The target is a DUF4325 domain-containing protein from Photobacterium galatheae.

Target sequence: MICFNEPIEITKKFNGLSTREGGAEARKYLLNCLNTENNIIIDLGNINLSPSFADECIGRLVEAIGLDQFRARVKLVNVSVSSRTLLKLVIYQRAKLTS

Starting nanobody, numbered sequentially: QVQLVESGGGLVQAGGSLRLSCAASGRTEDIFYMGWFRQAPGKERDIVAAINVLVDLIYYADSVKGRFTISRDNAKNTVYLQMNSLKPEDTAVYYCNAEEYRSRTKKVYSSWGQGTQVTVSS

Modelled complex:
Amino acid sequence: MICFNEPIEITKKFNGLSTREGGAEARKYLLNCLNTENNIIIDLGNINLSPSFADECIGRLVEAIGLDQFRARVKLVNVSVSSRTLLKLVIYQRAKLTS
Amino acid sequence: QVQLVESGGGLVQAGGSLRLSCAASGRTEDIFYMGWFRQAPGKERDIVAAINVLVDLIYYADSVKGRFTISRDNAKNTVYLQMNSLKPEDTAVYYCNAEEYRSRTKKVYSSWGQGTQVTVSS
């Protein structure tokens, strides 16, 4: 699976968008992309993410690679208004755990 | 389609401060990322600071952490770079950058300003 130069459409690639299991699956995919690409773009589909999915997919990604790497290598696009606040929260919570 | 206009550059003594502004105009509704880059004579253009405006996630290059602060106007499409404790090595042309995501094409488009000169004398 090739990850470069195209936004990764998470909402089209994974079915469990409301569960921790689905979020963990998506996170594992994103980590594999980061092993082969310097930068990735994540398209969140302009849908309202559940707290469980947002934390498992994005929050724990921040925890895994650290906030500095996340800031430098990951761009989030197509983020619904309600998910913006949620993502800020899960990113900051996990960033505190890694510093 | 997005026009960027930088201002605030100039000549300043080492240890001084400057504040850069970048106003975005035109078709701005799809902007997700704005930032500052700089290019010194004989060097490549390097990132200085950036913000993902959807989630307010801010990045700083190591060389400017603690001295520079990026911020944006609550009303929208203007970003600022507050540069404190300036050093001669901060001398460069500073460029504003904005990126848009257009869901119809699923592509990221990048726009650049014309640049503003910052010169720090010793």

Every structure and every statement about binding here comes from computation, not measurement.

What happens when the binder's tyrosine 101 is changed to phenylalanine? This CDR3 tyrosine rests against the target's Pro7, Asp43, Val77 and Asn78, and hydrogen-bonds to Asp43. The substitution is predicted to strengthen binding, and the variant becomes the incumbent, the design to beat. Phe101 keeps all four neighbors but gives up the hydrogen bond, which perhaps did not repay the cost of taking a hydroxyl out of water.

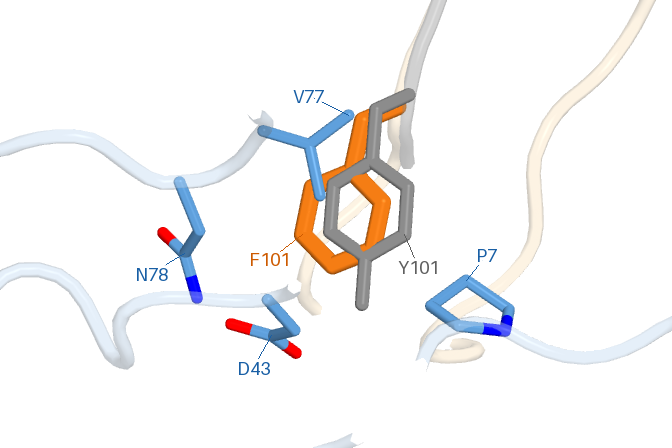
Tyrosine 101 to phenylalanine beside the target's Pro7, Asp43, Val77 and Asn78, with the old side chain gray, the new one orange and target residues blue. Only one of the repeated predictions is pictured each time, with dashes for its possible hydrogen bonds; the text goes by what most predictions agree on, which may be fewer bonds.

How does the binder fare with tyrosine 33 to aspartate and asparagine 52 to glutamine? Tyr33, in CDR1, lies against the target's Lys75, while Asn52, in CDR2, hydrogen-bonds to the backbone of its Leu76. Computed binding goes up, and both substitutions are kept. Asp33 adds a salt bridge to Lys75, and the longer Gln52 touches that lysine while bonding to the backbones of both Val74 and Leu76. Charge pairing, extra reach or both could be responsible.

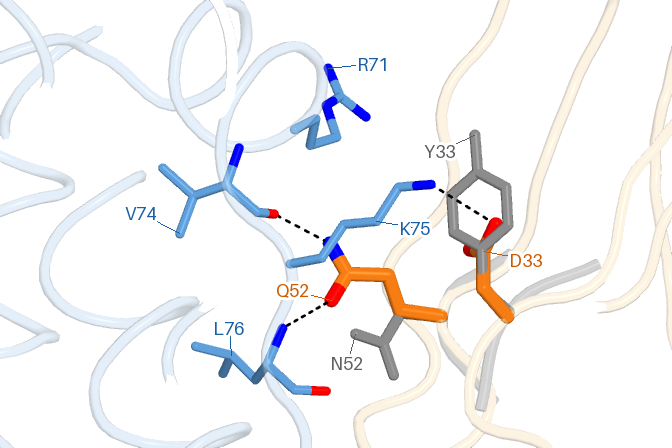
Tyrosine 33 to aspartate and asparagine 52 to glutamine, with the target's Val74, Lys75 and Leu76.

What about glutamine 52 to aspartate with phenylalanine 101 to tyrosine? The binder's Gln52 holds the target strand from Val74 to Leu76, and its Phe101 covers the patch around Val77. The pair is strongly disfavored by the calculation, which finds no reliable bound arrangement. Since the starting design accommodates Tyr101, suspicion falls on Asp52, which cannot donate hydrogen bonds to backbone carbonyls, though this step does not isolate it.

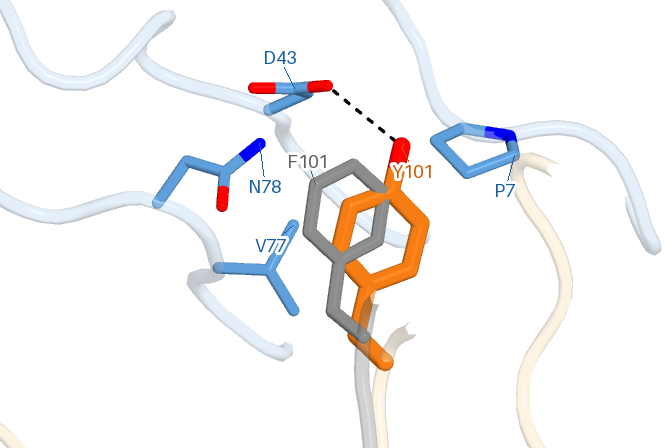
Phenylalanine 101 to tyrosine among the target's Pro7, Asp43, Val77 and Asn78.

What follows from valine 55 to aspartate and lysine 106 to aspartate? Val55, in CDR2, touches the target's Leu76; Lys106, in CDR3, lies against its Glu9 and near the like charge of its Lys12. Computed binding drops sharply, and the complex cannot be modelled with confidence. One aspartate would put charge against a hydrophobic residue and the other would face a glutamate, so either might be at fault.

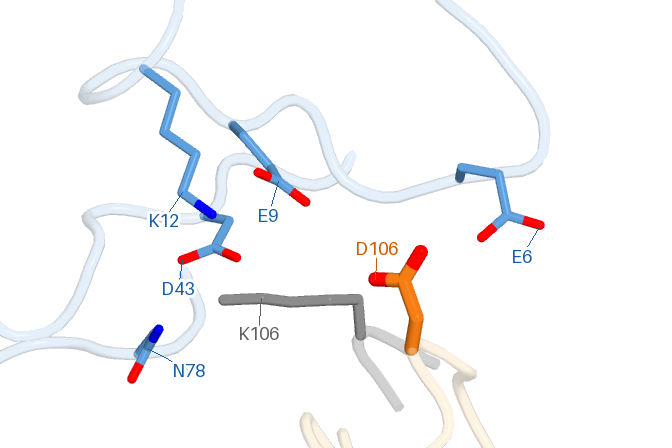
Lysine 106 to aspartate, laid onto the incumbent's pose near the target's Glu9, Lys12 and Asp43.

How do valine 55 to isoleucine and isoleucine 58 to proline compare with the incumbent? Within CDR2, Val55 contacts the target's Leu76, and Ile58 only grazes its Arg71. The variant is expected to be a stronger binder and takes over as incumbent. Ile55 reaches Lys88 as well as Leu76, while Pro58 brushes Arg71 and Tyr92. The binder's Leu54 and Asp56 give up some packing, against Val77 and Lys88 respectively. Better filling by isoleucine or stiffening by proline may outweigh those losses.

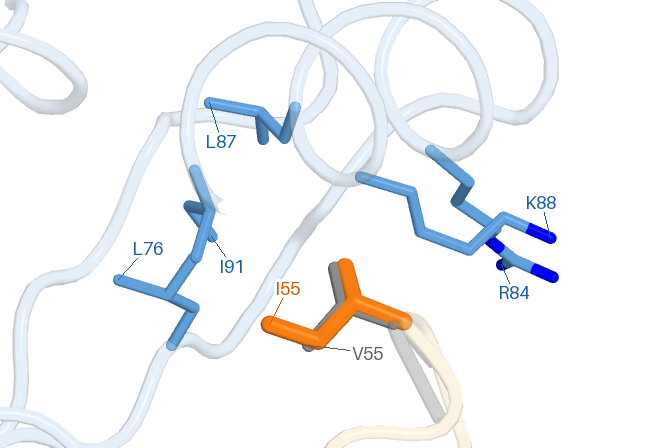
Valine 55 to isoleucine beside the target's Leu76 and Lys88.

What does leucine 57 to aspartate do? This CDR2 leucine nestles among the target's helical residues Phe70, Arg71 and Tyr92. The substitution is predicted to be severely damaging. Asp57 forms a salt bridge with Arg71 but loses both aromatic neighbors, suggesting that hydrophobic packing is worth much more here than an ion pair.

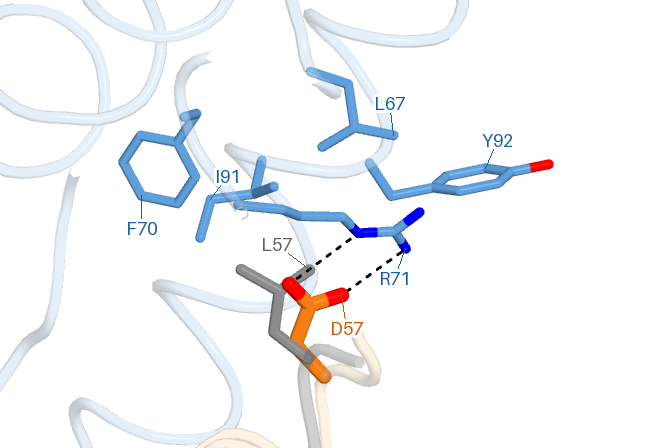
Leucine 57 to aspartate, with the target's Phe70, Arg71 and Tyr92.

What if two positions revert, glutamine 52 to asparagine and isoleucine 55 to valine? The binder's Gln52 bonds to the backbone of the target's Val74 and Leu76, and its Ile55 spans Leu76 and Lys88. The variant is expected to be a much weaker binder. Both shorter side chains retain only Leu76. The binder's Asp33 also stops packing against Lys75, although its Asp56 gains a backbone hydrogen bond with Tyr92. Reach seems to matter at one or both positions.

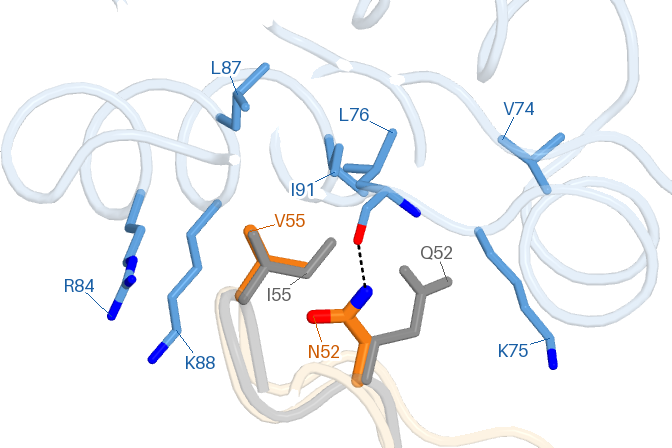
Glutamine 52 to asparagine and isoleucine 55 to valine, with the target's Val74, Leu76 and Lys88.

Where does serine 103 to alanine lead? Ser103, in CDR3, makes only glancing contact with the target's Asn78. Computed binding is essentially unchanged, and the incumbent stays. Ala103 makes the same faint contact, so the hydroxyl appears to contribute little.

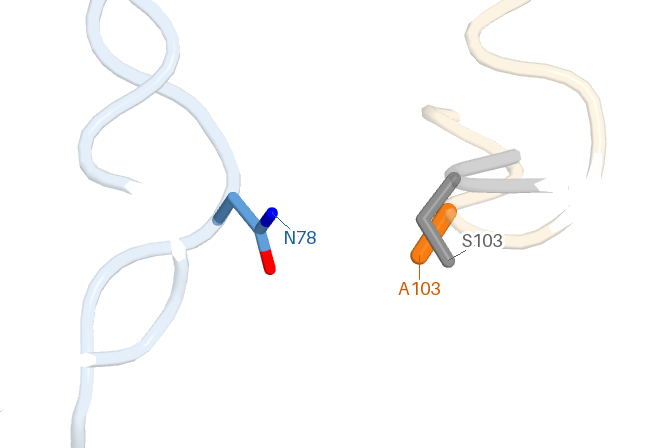
Serine 103 to alanine near the target's Asn78.

What comes of tyrosine 59 to aspartate with phenylalanine 101 to isoleucine? Tyr59, in CDR2, lies across the target's Arg71 and Ala72, and Phe101 meets its Pro7, Asp43, Val77 and Asn78. Together the substitutions are predicted to weaken binding. Asp59 retains only Arg71, and Ile101 only Pro7 and Val77. Other losses include the salt bridge from the binder's Glu99 to the target's Lys75, so removing two rings may disturb how the whole binder sits.

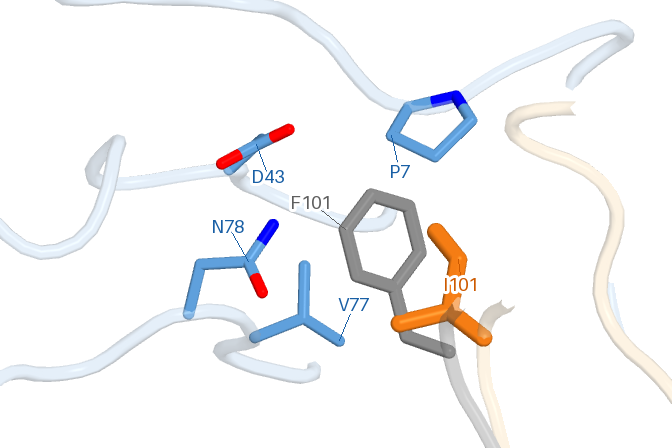
Phenylalanine 101 to isoleucine, with the target's Pro7, Asp43, Val77 and Asn78.

And when phenylalanine 101 to isoleucine is paired with lysine 106 to glutamine? In the incumbent, Phe101 has its four target neighbors and Lys106 forms a salt bridge with the target's Glu9. The combination is disfavored by the calculation. Ile101 again misses Asp43 and Asn78, while neutral Gln106 merely skims Pro7, Glu9, Asp43 and Asn78. CDR3 loses both packing and a charge pair, and either loss could explain the result.

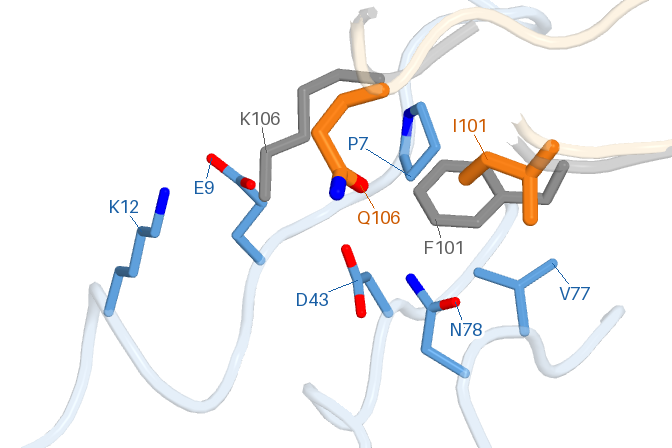
Phenylalanine 101 to isoleucine and lysine 106 to glutamine, with the target's Pro7, Glu9, Asp43 and Val77.

What is the effect of leucine 54 to tryptophan with isoleucine 55 to leucine? In CDR2, Leu54 touches the target's Val79 and Arg84, and Ile55 its Leu76 and Lys88. Computed binding goes down. Trp54 adds contacts with Leu76 and Leu87 and a backbone hydrogen bond with Lys88, while Leu55 trades Leu76 for Ile91. The binder's Asp56, however, loses its salt bridge to Lys88. The added bulk may shift the loop at a cost the new contacts cannot cover.

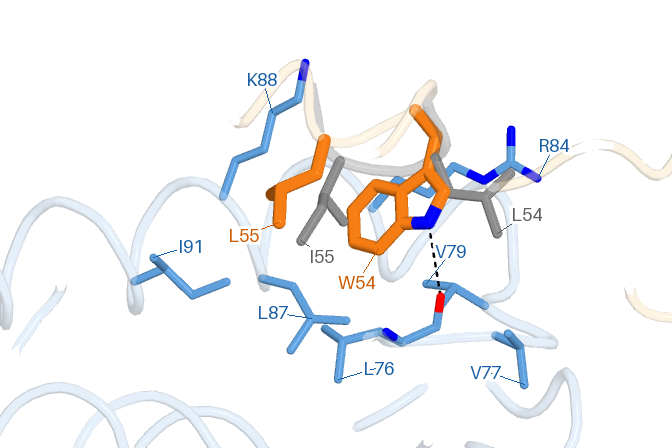
Leucine 54 to tryptophan and isoleucine 55 to leucine, with the target's Leu76, Val79, Arg84, Lys88 and Ile91.

How does the calculation treat phenylalanine 101 to leucine with lysine 106 to histidine? These binder positions supply the ring over the target's Val77 patch and the salt bridge to its Glu9. The pair is predicted to be tolerated, with no clear gain, so the incumbent remains. Leu101 touches only Val77, but His106 lies against Pro7 and Glu9 and hydrogen-bonds to Asp43. The histidine may make up for the lost ring by covering some of the same surface.

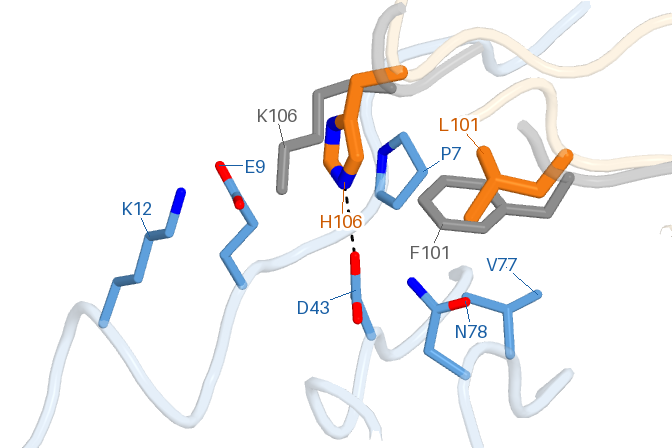
Phenylalanine 101 to leucine and lysine 106 to histidine, with the target's Pro7, Glu9, Asp43 and Val77.

What about leucine 54 to methionine and aspartate 56 to asparagine? The binder's Leu54 sits against the target's Val79 and Arg84, and its Asp56 pairs with the target's Lys88. The variant is expected to be a weaker binder. Met54 preserves both contacts, whereas Asn56 has no lasting partner. The missing salt bridge is the likelier cause, although methionine's flexibility could also count.

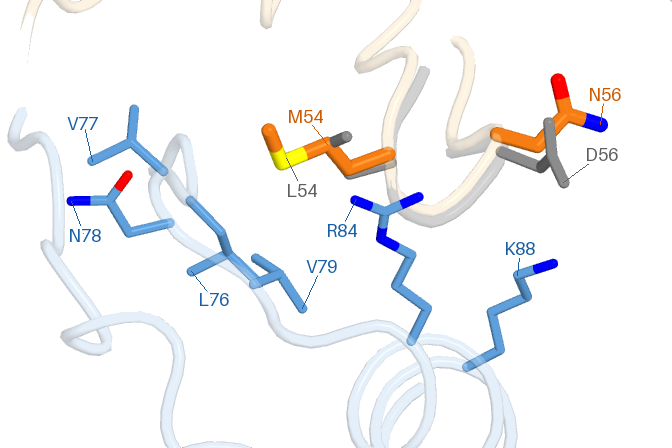
Leucine 54 to methionine and aspartate 56 to asparagine, with the target's Val79, Arg84 and Lys88.

What happens with leucine 57 to tryptophan? The binder's leucine is lodged against the target's Phe70, Arg71 and Tyr92. This substitution is predicted to weaken binding greatly. Trp57 keeps Arg71 and Tyr92 and reaches Leu67 and Ile91, but loses Phe70. Aspartate loses that contact too, which suggests the site needs a hydrophobic side chain of the right size to settle against Phe70.

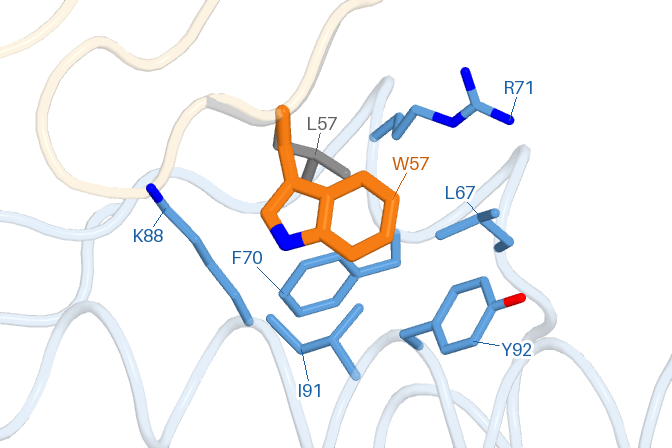
Leucine 57 to tryptophan among the target's Leu67, Phe70, Arg71, Ile91 and Tyr92.

How does serine 110 to valine fare? This CDR3 serine has no persistent contact with the target. The substitution is predicted to be neutral and is not kept. Val110 finds no steady partner either, so its hydrophobic surface presumably goes unused.

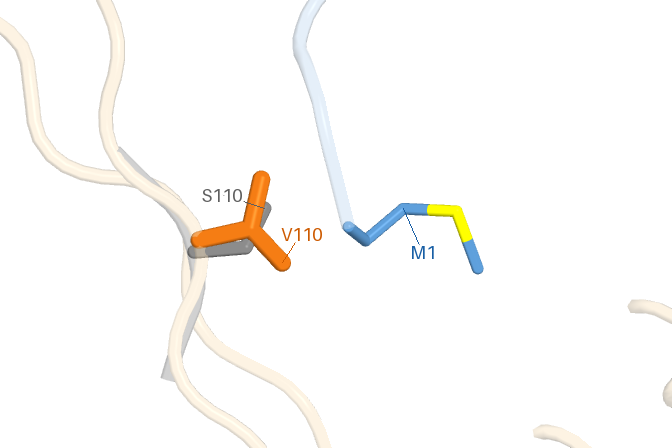
Serine 110 to valine, with the target's Met1.

What results from glutamine 52 to aspartate with leucine 54 to glycine? The binder's Gln52 bonds to the target's strand backbone, and its Leu54 contacts the target's Val79 and Arg84. Computed binding falls steeply, and no dependable pose emerges. Both variants containing Asp52 behave this way, but neither carries it alone, and here glycine also removes a hydrophobic side chain and probably loosens CDR2.

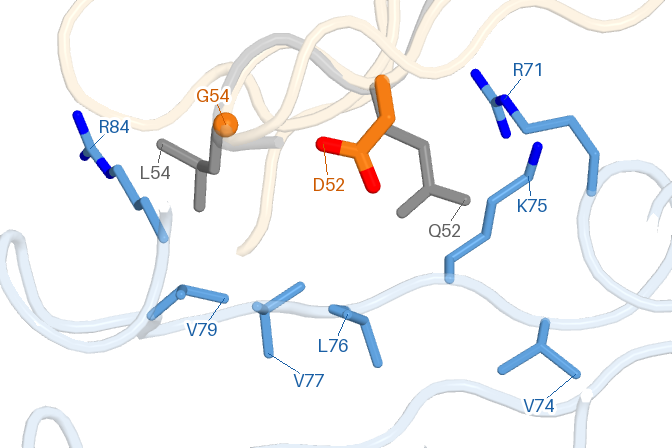
Glutamine 52 to aspartate and leucine 54 to glycine, with the target's Val74, Leu76, Val79 and Arg84.

What do tyrosine 59 to aspartate and phenylalanine 101 to tryptophan do together? The binder's Tyr59 covers the target's Arg71 and Ala72, and its Phe101 the patch around Val77. The pair is predicted to be very damaging. Asp59 keeps only Arg71, and Trp101, despite its size, only Pro7 and Val77. The binder also loses its Glu99 salt bridge to Lys75 and its Lys106 packing against Glu9. The drop is larger than with Asp59 and Ile101, hinting that tryptophan fits this patch poorly.

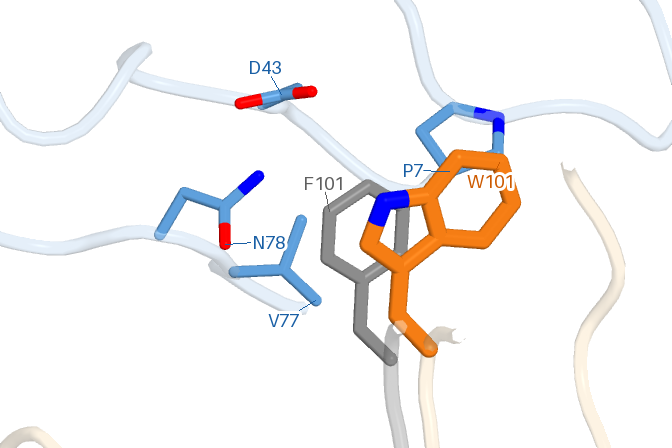
Phenylalanine 101 to tryptophan, with the target's Pro7, Asp43, Val77 and Asn78.

Which design comes out best overall? It is the incumbent carrying Asp33, Gln52, Ile55, Pro58 and Phe101. Its interface is modelled with confidence, and it is predicted to bind far more strongly than the starting nanobody.

Final sequence: QVQLVESGGGLVQAGGSLRLSCAASGRTEDIFDMGWFRQAPGKERDIVAAIQVLIDLPYYADSVKGRFTISRDNAKNTVYLQMNSLKPEDTAVYYCNAEEFRSRTKKVYSSWGQGTQVTVSS

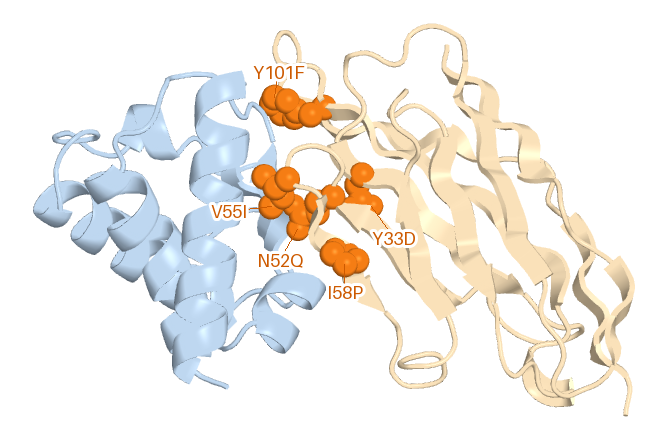
The whole final complex, with the target pale blue, the binder pale orange and side chains that differ from the start as orange spheres.

What, then, does this target want from a binder? The predictions favor a closely fitted CDR2: glutamine at 52 to hydrogen-bond with the target's strand backbone, Leu54 against Val79 and Arg84, Ile55 across Leu76 and Lys88, Leu57 against Phe70 and Tyr92, and Tyr59 over Arg71 and Ala72. The binder's Phe32 and Phe101 both cover the target's Val77, and phenylalanine is preferred to tyrosine at 101.

Around this packing, the favored design matches charges, with Asp33 and Glu99 facing the target's Lys75, Asp56 facing Lys88, and Lys106 facing Glu9. Leucine at 101 with histidine at 106 is a comparable alternative, and the substitutions tried at 103 and 110 make little difference.

The calculations argue most clearly against aspartate or tryptophan at binder position 57. On the less direct evidence of paired substitutions, they also discourage aspartate at 52, 55, 59 or 106, tryptophan at 54 or 101, isoleucine at 101, shortening 52 and 55, and removing the charge at 56.